Fitting an antibody to a YokE-like PH domain

A phenylalanine stands out on the YokE-like PH domain-containing protein from Clostridia, our target, and both chains of the starting antibody Fv gather around it.

Target: MAIKIYTENFPEKIMEKLFSNHVISQKDDILAVYVNTFLGHINDACIITPEKIIQWINKRNAVERKVLSFKKIKDITYEEKGLYGYINYHLSTKKTFVIKLNRQDGEKFYNLSRETWEKSEE

Starting design: VH: DVQLQESGPGLVKPSQSLSLTCTVTGYSDISNADQNWIRQFPGNKLEWMGYIDESGDTDYNPSLKSRISITRDTSKNQFFLQLNSVTTEDTATYYCAITIEYSQYWGQGTLVTVSA VL: DIVLTQSPTIMSVSPGEKVTLTCSASSSDEDGTMYWYQQKPGSSPKVWIYSTSNLMSGVPARFSGSGSGTSYSLTISSMEAEDAASYFCLQDDLGPWTFGGGTKLELK

Here is the predicted structure of the unmutated complex.
Amino acid sequence: MAIKIYTENFPEKIMEKLFSNHVISQKDDILAVYVNTFLGHINDACIITPEKIIQWINKRNAVERKVLSFKKIKDITYEEKGLYGYINYHLSTKKTFVIKLNRQDGEKFYNLSRETWEKSEE
Amino acid sequence: DVQLQESGPGLVKPSQSLSLTCTVTGYSDISNADQNWIRQFPGNKLEWMGYIDESGDTDYNPSLKSRISITRDTSKNQFFLQLNSVTTEDTATYYCAITIEYSQYWGQGTLVTVSA
Amino acid sequence: DIVLTQSPTIMSVSPGEKVTLTCSASSSDEDGTMYWYQQKPGSSPKVWIYSTSNLMSGVPARFSGSGSGTSYSLTISSMEAEDAASYFCLQDDLGPWTFGGGTKLELK
């Protein structure tokens, strides 16, 4: 519920936590960061680079890092239901990865994902 | 179902070190949570002392940073506070707490008195 | 360092009355949010309101939070006996965290 999207002036403490947890590395060129925090604890994050989307889940019963290469993405769609925005990453394998965000932030992050993905296709 | 228990000496002499243990039960693995120490002074003022996060990195209240150390043993579901060079102004109830998801779980607190 | 000032220090309120507790920050975080803790006698503090206006699970709907910049408040629309407690604010800016001095809310 303390969701923030950064495209510049990335908070040092957030980036340090993502680095220390091996979510991002020094080689990653970070274009956007979505973080969901509670009292400084990162519950989940999503990172856009020029080549890939990184999703990190850091919850009581689930710690998971997923990487979605733009080369494997066929389409990105967006829908809103209730209080949430859903970004659907459609893969060439016909699998779909879904990121659920607060409605207020969902469209912004979708636009960033799509813009970056389209640029990567050039 | 999550319970935290502080343990350690209730009386410490000035200039010595205060050492406390927090034992977590009802939660299988504290390694994916933030572990905090908070104290409450006589008169009810609360002070966040610091935490150690899931990666093992620490962040301390600047007022304590020269005297405080927070560590953990995740294999035992325990974390620890050490506060060096105590004075009577460090007399307080000490709480441990963990933060994960949208929850923060606190212990009952333990009174530590610093007295000659 | 940020100082959080809560006023009044003690407030006595009759059942059914509206309560407003305030928390003032010495400086503003542009994205600043406020947490509120409730503490009953003999118990540890609990997070009651997070991110300025969101109620923790199980918190009665008569509670609300608001504010921005340097001025924040916790409101109880109609005082109940069970709401008598001490309330503390804490600014979340990813740390270091500072608590307000607290307001003791008493039932008259």

All structures and outcomes here are computed, with a predicted interface score standing in for an assay. Numbering runs sequentially along each chain. Antibody residues are marked heavy or light; unmarked residues are the target's. Each step is compared with the best design so far, the reference, and is carried forward only if it scores higher.

We begin with heavy N32G + D57S + T99V. Heavy Asn32 hydrogen-bonds to the backbone of Lys59 and Arg60, heavy Asp57 bonds to Ser20, and heavy Thr99 rests on Phe38. The variant scores far below the start and cannot be placed reliably on the target. Losing the asparagine's bonds may matter, but the three replacements cannot be separated.

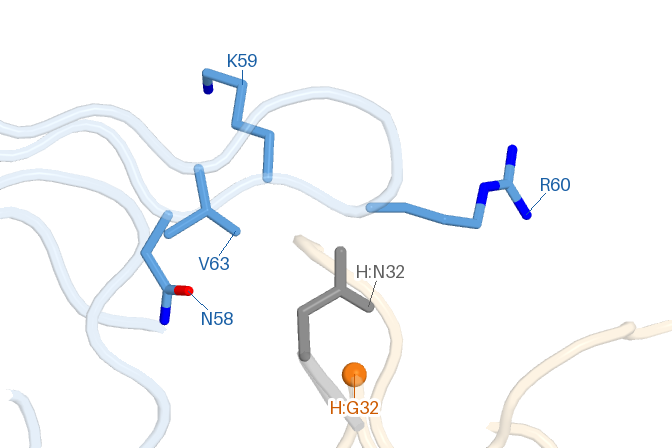
Heavy N32G, with the old side chain gray, the new residue orange, and target Asn58, Lys59, Arg60 and Val63 blue. These views use one predicted model apiece and draw its polar contacts as dashes; a bond that most other predictions lack is treated as absent in the text.

Next comes heavy E54S + light P96L. Heavy Glu54 bonds to Asn21 and Asn58, while light Pro96 grazes Lys13. This scores above the start and becomes the reference. The serine keeps the Asn21 bond, the leucine finds no lasting contact, and light Asp31 gains a bond to Tyr6. A small neutral group may fit better beside the asparagines, or the leucine may act through loop shape.

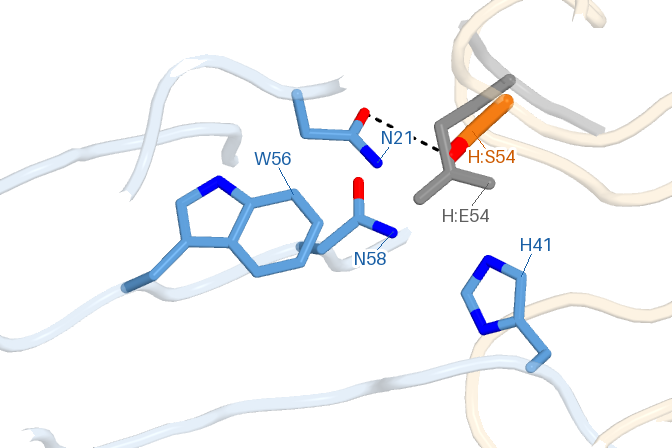
Heavy E54S beside target Asn21, His41, Trp56 and Asn58.

In heavy Y51Q + light W97V, the outgoing tyrosine only skims Lys13 and Lys17, whereas the tryptophan lies against Leu39 and bonds to its backbone. The pair scores below the reference. The glutamine brushes Lys17, and the valine makes no consistent contact. Valine lacks both the reach and the ring NH of tryptophan, a likely source of the loss.

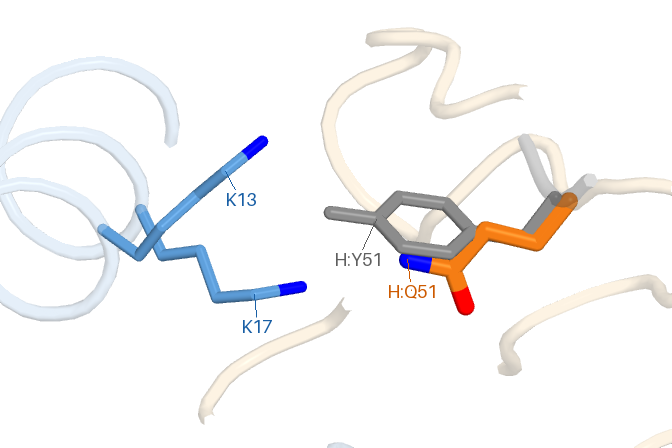
Heavy Y51Q near target Lys13 and Lys17.

Now take heavy D34H + heavy Y51S + light D92E. Heavy Asp34 touches His41, heavy Tyr51 skims its two lysines, and light Asp92 contacts Leu39 and bonds to the Gly40 backbone. The score hardly moves. The histidine bonds to the backbone of Gly40 and His41, the glutamate meets Leu39 and Gly40, and the serine loses touch. Gains and losses may cancel.

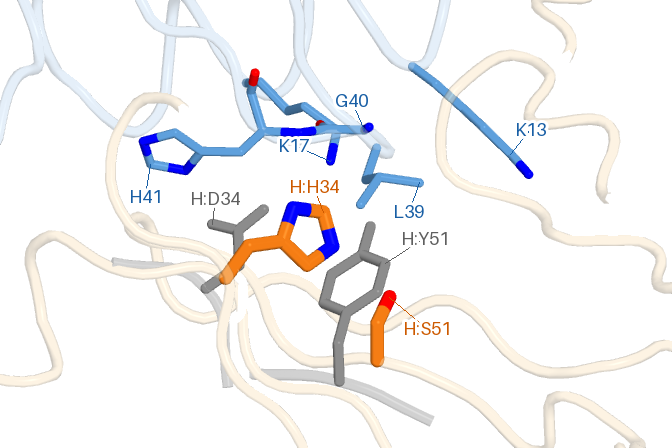
Heavy D34H + Y51S with target Lys17, Leu39, Gly40 and His41.

Heavy I100P + Y102N alters CDR-H3. The isoleucine lies along Lys59 and Arg60; the tyrosine covers Met1, Phe38 and Asn43 and bonds to Asn36. The variant scores about level with the reference. The proline makes only glancing contacts, but the asparagine bonds to Asn43 and the heavy Thr99 backbone to His41, perhaps offsetting the lost packing.

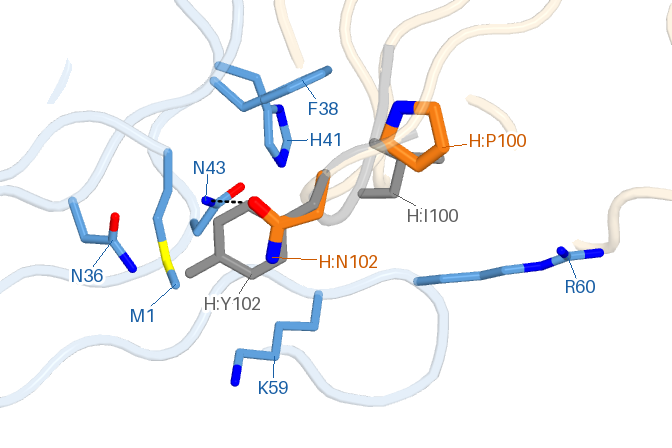
Heavy I100P + Y102N among target Met1, Asn36, Phe38, Asn43 and Arg60.

With heavy S55Y + light D92L, we replace a serine touching Ser20 and the aspartate at Leu39 and Gly40. The result falls far below the reference. The antibody docks differently, with the tyrosine bonding to Tyr34, Asp44 and Lys100 and the leucine against Phe38. Added bulk or the lost Gly40 bond may disfavor the original arrangement.

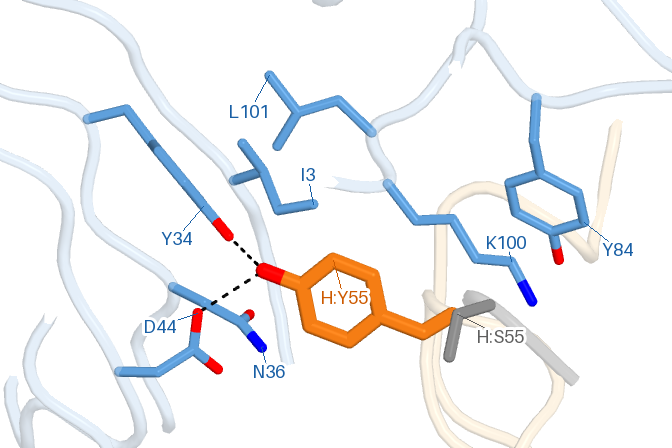
Heavy S55Y, with the old binder laid onto the new pose, near target Tyr34, Asp44 and Lys100.

The following step is heavy N32R + heavy Y102F + light D92E. Heavy Asn32 bonds to His41, Lys59 and Arg60, heavy Tyr102 to Asn36, and light Asp92 to Gly40. It scores roughly even with the reference. The arginine makes only faint contacts, the phenylalanine keeps the packing without the hydroxyl's bond, and the glutamate preserves the Gly40 bond. The contacts leave unexplained why the lost bonds cost so little.

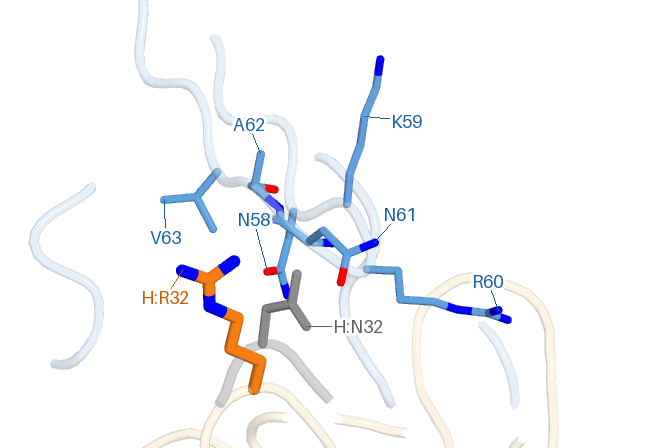
Heavy N32R along the target stretch from Asn58 to Val63.

Heavy D34S + D53Q removes two negative charges, one against His41 and one in a salt bridge with Lys17. Scoring above the reference, this design takes its place. The serine hydrogen-bonds to His41 and the glutamine rests on Lys17, which also gains a bond from the light Leu94 backbone. Heavy Asn32 adds a backbone bond to Asn58. These new bonds may outweigh the salt bridge, though neither replacement is tested alone.

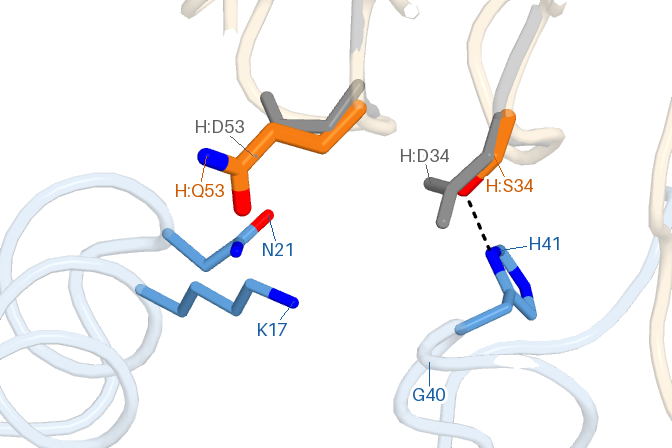
Heavy D34S + D53Q with target Lys17, Asn21, Gly40 and His41.

Consider heavy Y51H + light L94I + light G95D. Heavy Tyr51 now bonds to Lys17, light Leu94 nestles among Lys4, Pro11, Lys13 and Ile14, and light Gly95 grazes Lys17 and Gly40. The combination scores below the reference. The aspartate forms a salt bridge with Lys13, but the histidine misses the Lys17 bond and the isoleucine leaves Lys4 and Pro11. Heavy Asn32 also loses its bonds to His41, Asn58 and Lys59, suggesting a wider disturbance.

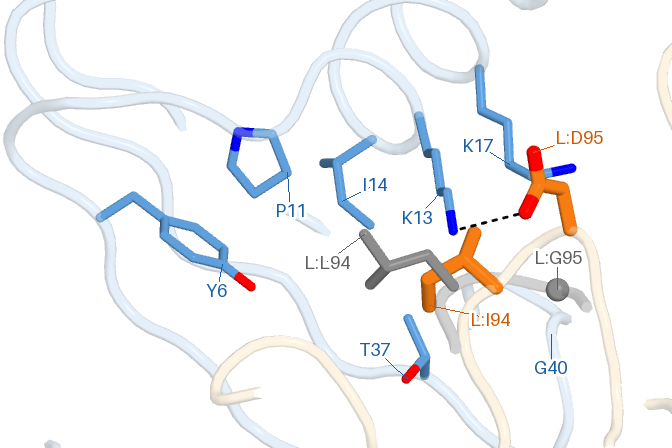
Light L94I + G95D near target Pro11, Lys13, Ile14, Lys17 and Thr37.

Then comes heavy E101H + light W97Y. The glutamate touches Lys59, holds Arg60 by a salt bridge and a hydrogen bond, and bonds through its backbone to Asn43; the tryptophan holds Leu39. This lands far below the reference. The tyrosine retains the Leu39 contacts, while the histidine scarcely reaches the target and the same three heavy Asn32 bonds disappear. Losing the acidic partner of Arg60 is the likelier cause.

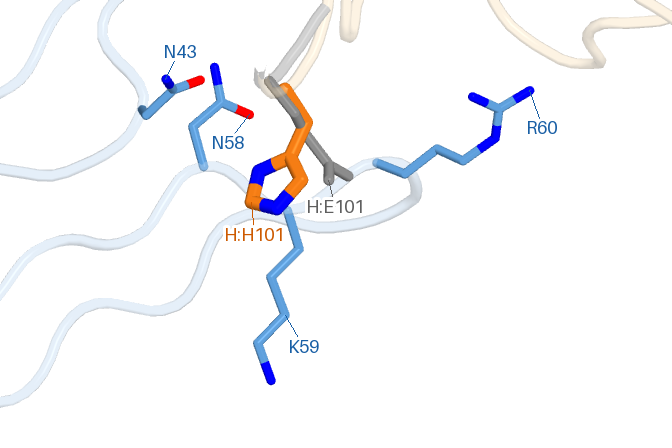
Heavy E101H beside target Asn43, Asn58, Lys59 and Arg60.

Heavy A33V + S103D changes an alanine that skims His41 and a serine that skims Phe38 and Arg60. The score drops far below the reference. Both new residues remain marginal contacts, yet heavy Asn32 again sheds those three bonds. Direct contacts explain little here; added bulk or charge may distort the loops.

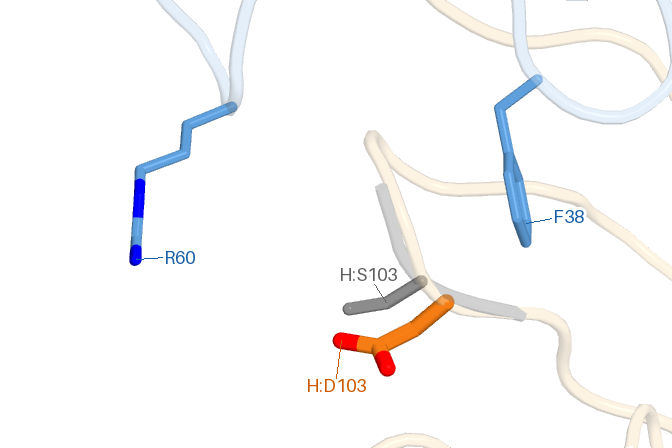
Heavy S103D near target Phe38 and Arg60.

In heavy T99P + light G95F, the threonine starts against Phe38 and His41, and the glycine lies close to Lys17 and Gly40. The design scores far below the reference. The phenylalanine spreads over Lys13, Ile14, Lys17 and their neighbors, but the proline gives up Phe38 and the heavy Asn32 bonds break as before. The ring may wedge the partners apart, or proline may strain CDR-H3.

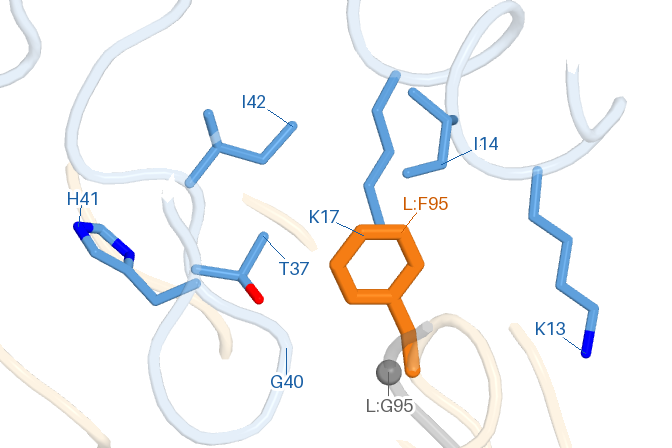
Light G95F among target Lys13, Ile14, Lys17, Thr37, Gly40 and Ile42.

Heavy S54Y + E101Y puts tyrosines in place of the serine bonded to Asn21 and the glutamate paired with Arg60. It comes out far below the reference. Heavy Tyr54 lies against Trp56 and Val63, and heavy Tyr101 against Asn43, Lys59 and Arg60, while the three heavy Asn32 bonds are again missing. Aromatic packing seems a poor substitute for the polar pairings.

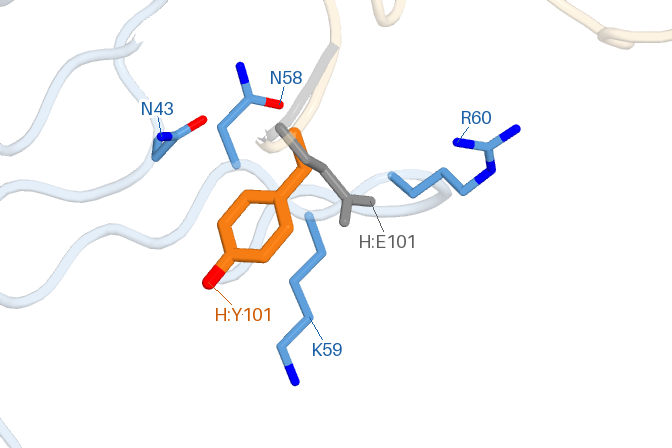
Heavy E101Y beside target Asn43, Asn58, Lys59 and Arg60.

Turn to heavy Y27L + N32H + I100V. The tyrosine and isoleucine both touch Arg60, and the asparagine bonds to His41, Asn58, Lys59 and Arg60. This scores above the reference, and all three replacements are kept. Leucine and valine stay on Arg60. The histidine keeps only the backbone bond to Asn58 but lies across Arg60, Asn61 and Ala62. Its ring may suit this loop, although the credit cannot be divided. Evidently the asparagine's full set of bonds is not essential.

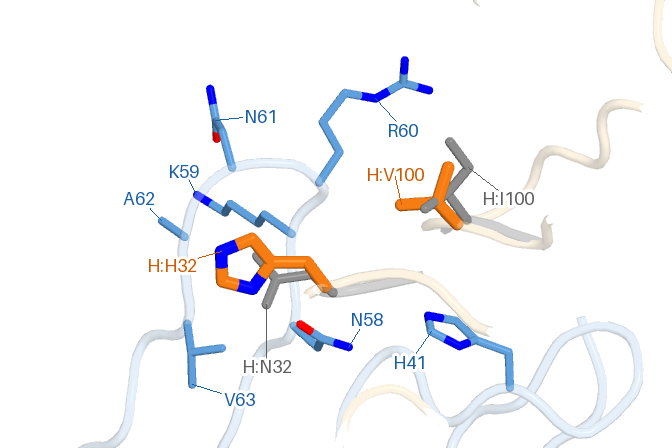
Heavy N32H + I100V with target His41 and the stretch from Asn58 to Val63.

Heavy S54A + light L94Y replaces the serine bonded to Asn21 and the leucine among Lys4, Pro11, Lys13 and Ile14. The score is essentially unchanged, so the reference stands. The alanine loses the Asn21 bond, while the tyrosine bonds to Tyr6 and stays against Ile14, possibly an even trade.

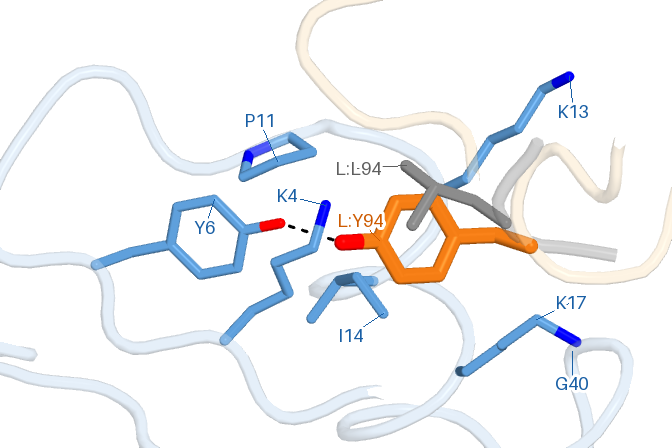
Light L94Y near target Lys4, Tyr6, Pro11, Ile14 and Lys17.

The best design carries heavy Y27L + N32H + D34S + D53Q + E54S + I100V and light P96L. It scores far above the start, and its interface is predicted with confidence.

Final design: VH: DVQLQESGPGLVKPSQSLSLTCTVTGLSDISHASQNWIRQFPGNKLEWMGYIQSSGDTDYNPSLKSRISITRDTSKNQFFLQLNSVTTEDTATYYCAITVEYSQYWGQGTLVTVSA VL: DIVLTQSPTIMSVSPGEKVTLTCSASSSDEDGTMYWYQQKPGSSPKVWIYSTSNLMSGVPARFSGSGSGTSYSLTISSMEAEDAASYFCLQDDLGLWTFGGGTKLELK

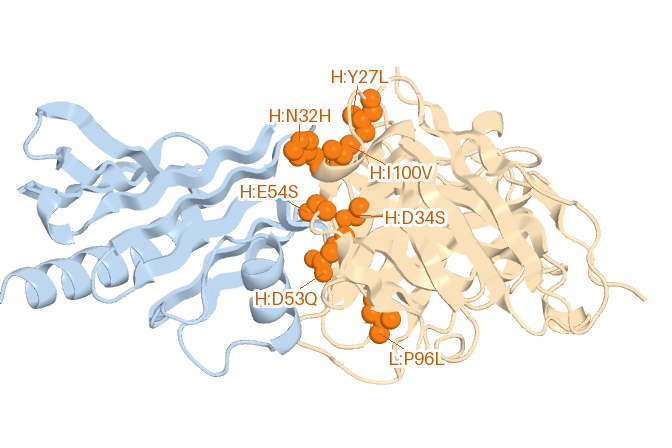
The final complex, with the target pale blue, the binder pale orange, and side chains that differ from the start as orange spheres.

What does this target want? The predictions favor a largely aromatic cradle for Phe38 and Leu39, built from light Tyr35, light Tyr50, light Met56 and light Trp97, with an acidic residue at light 92 beside the Gly40 backbone. At Arg60 they favor heavy Glu101, supported by nonpolar side chains at heavy 27 and 100 and a histidine at heavy 32. Small residues suit heavy 34 and 54, where serines bond to His41 and Asn21, and either leucine or tyrosine at light 94 can cover Ile14.

The predictions disfavor designs that trade heavy Glu101 for a ring, shrink light Trp97 to valine or heavy 32 to glycine, or add bulk at heavy 33, 54, 55 or 103 or at light 95. Each warning comes from combined replacements, but together they suggest that preserving the fit around Phe38, His41 and Arg60 matters more than adding contacts.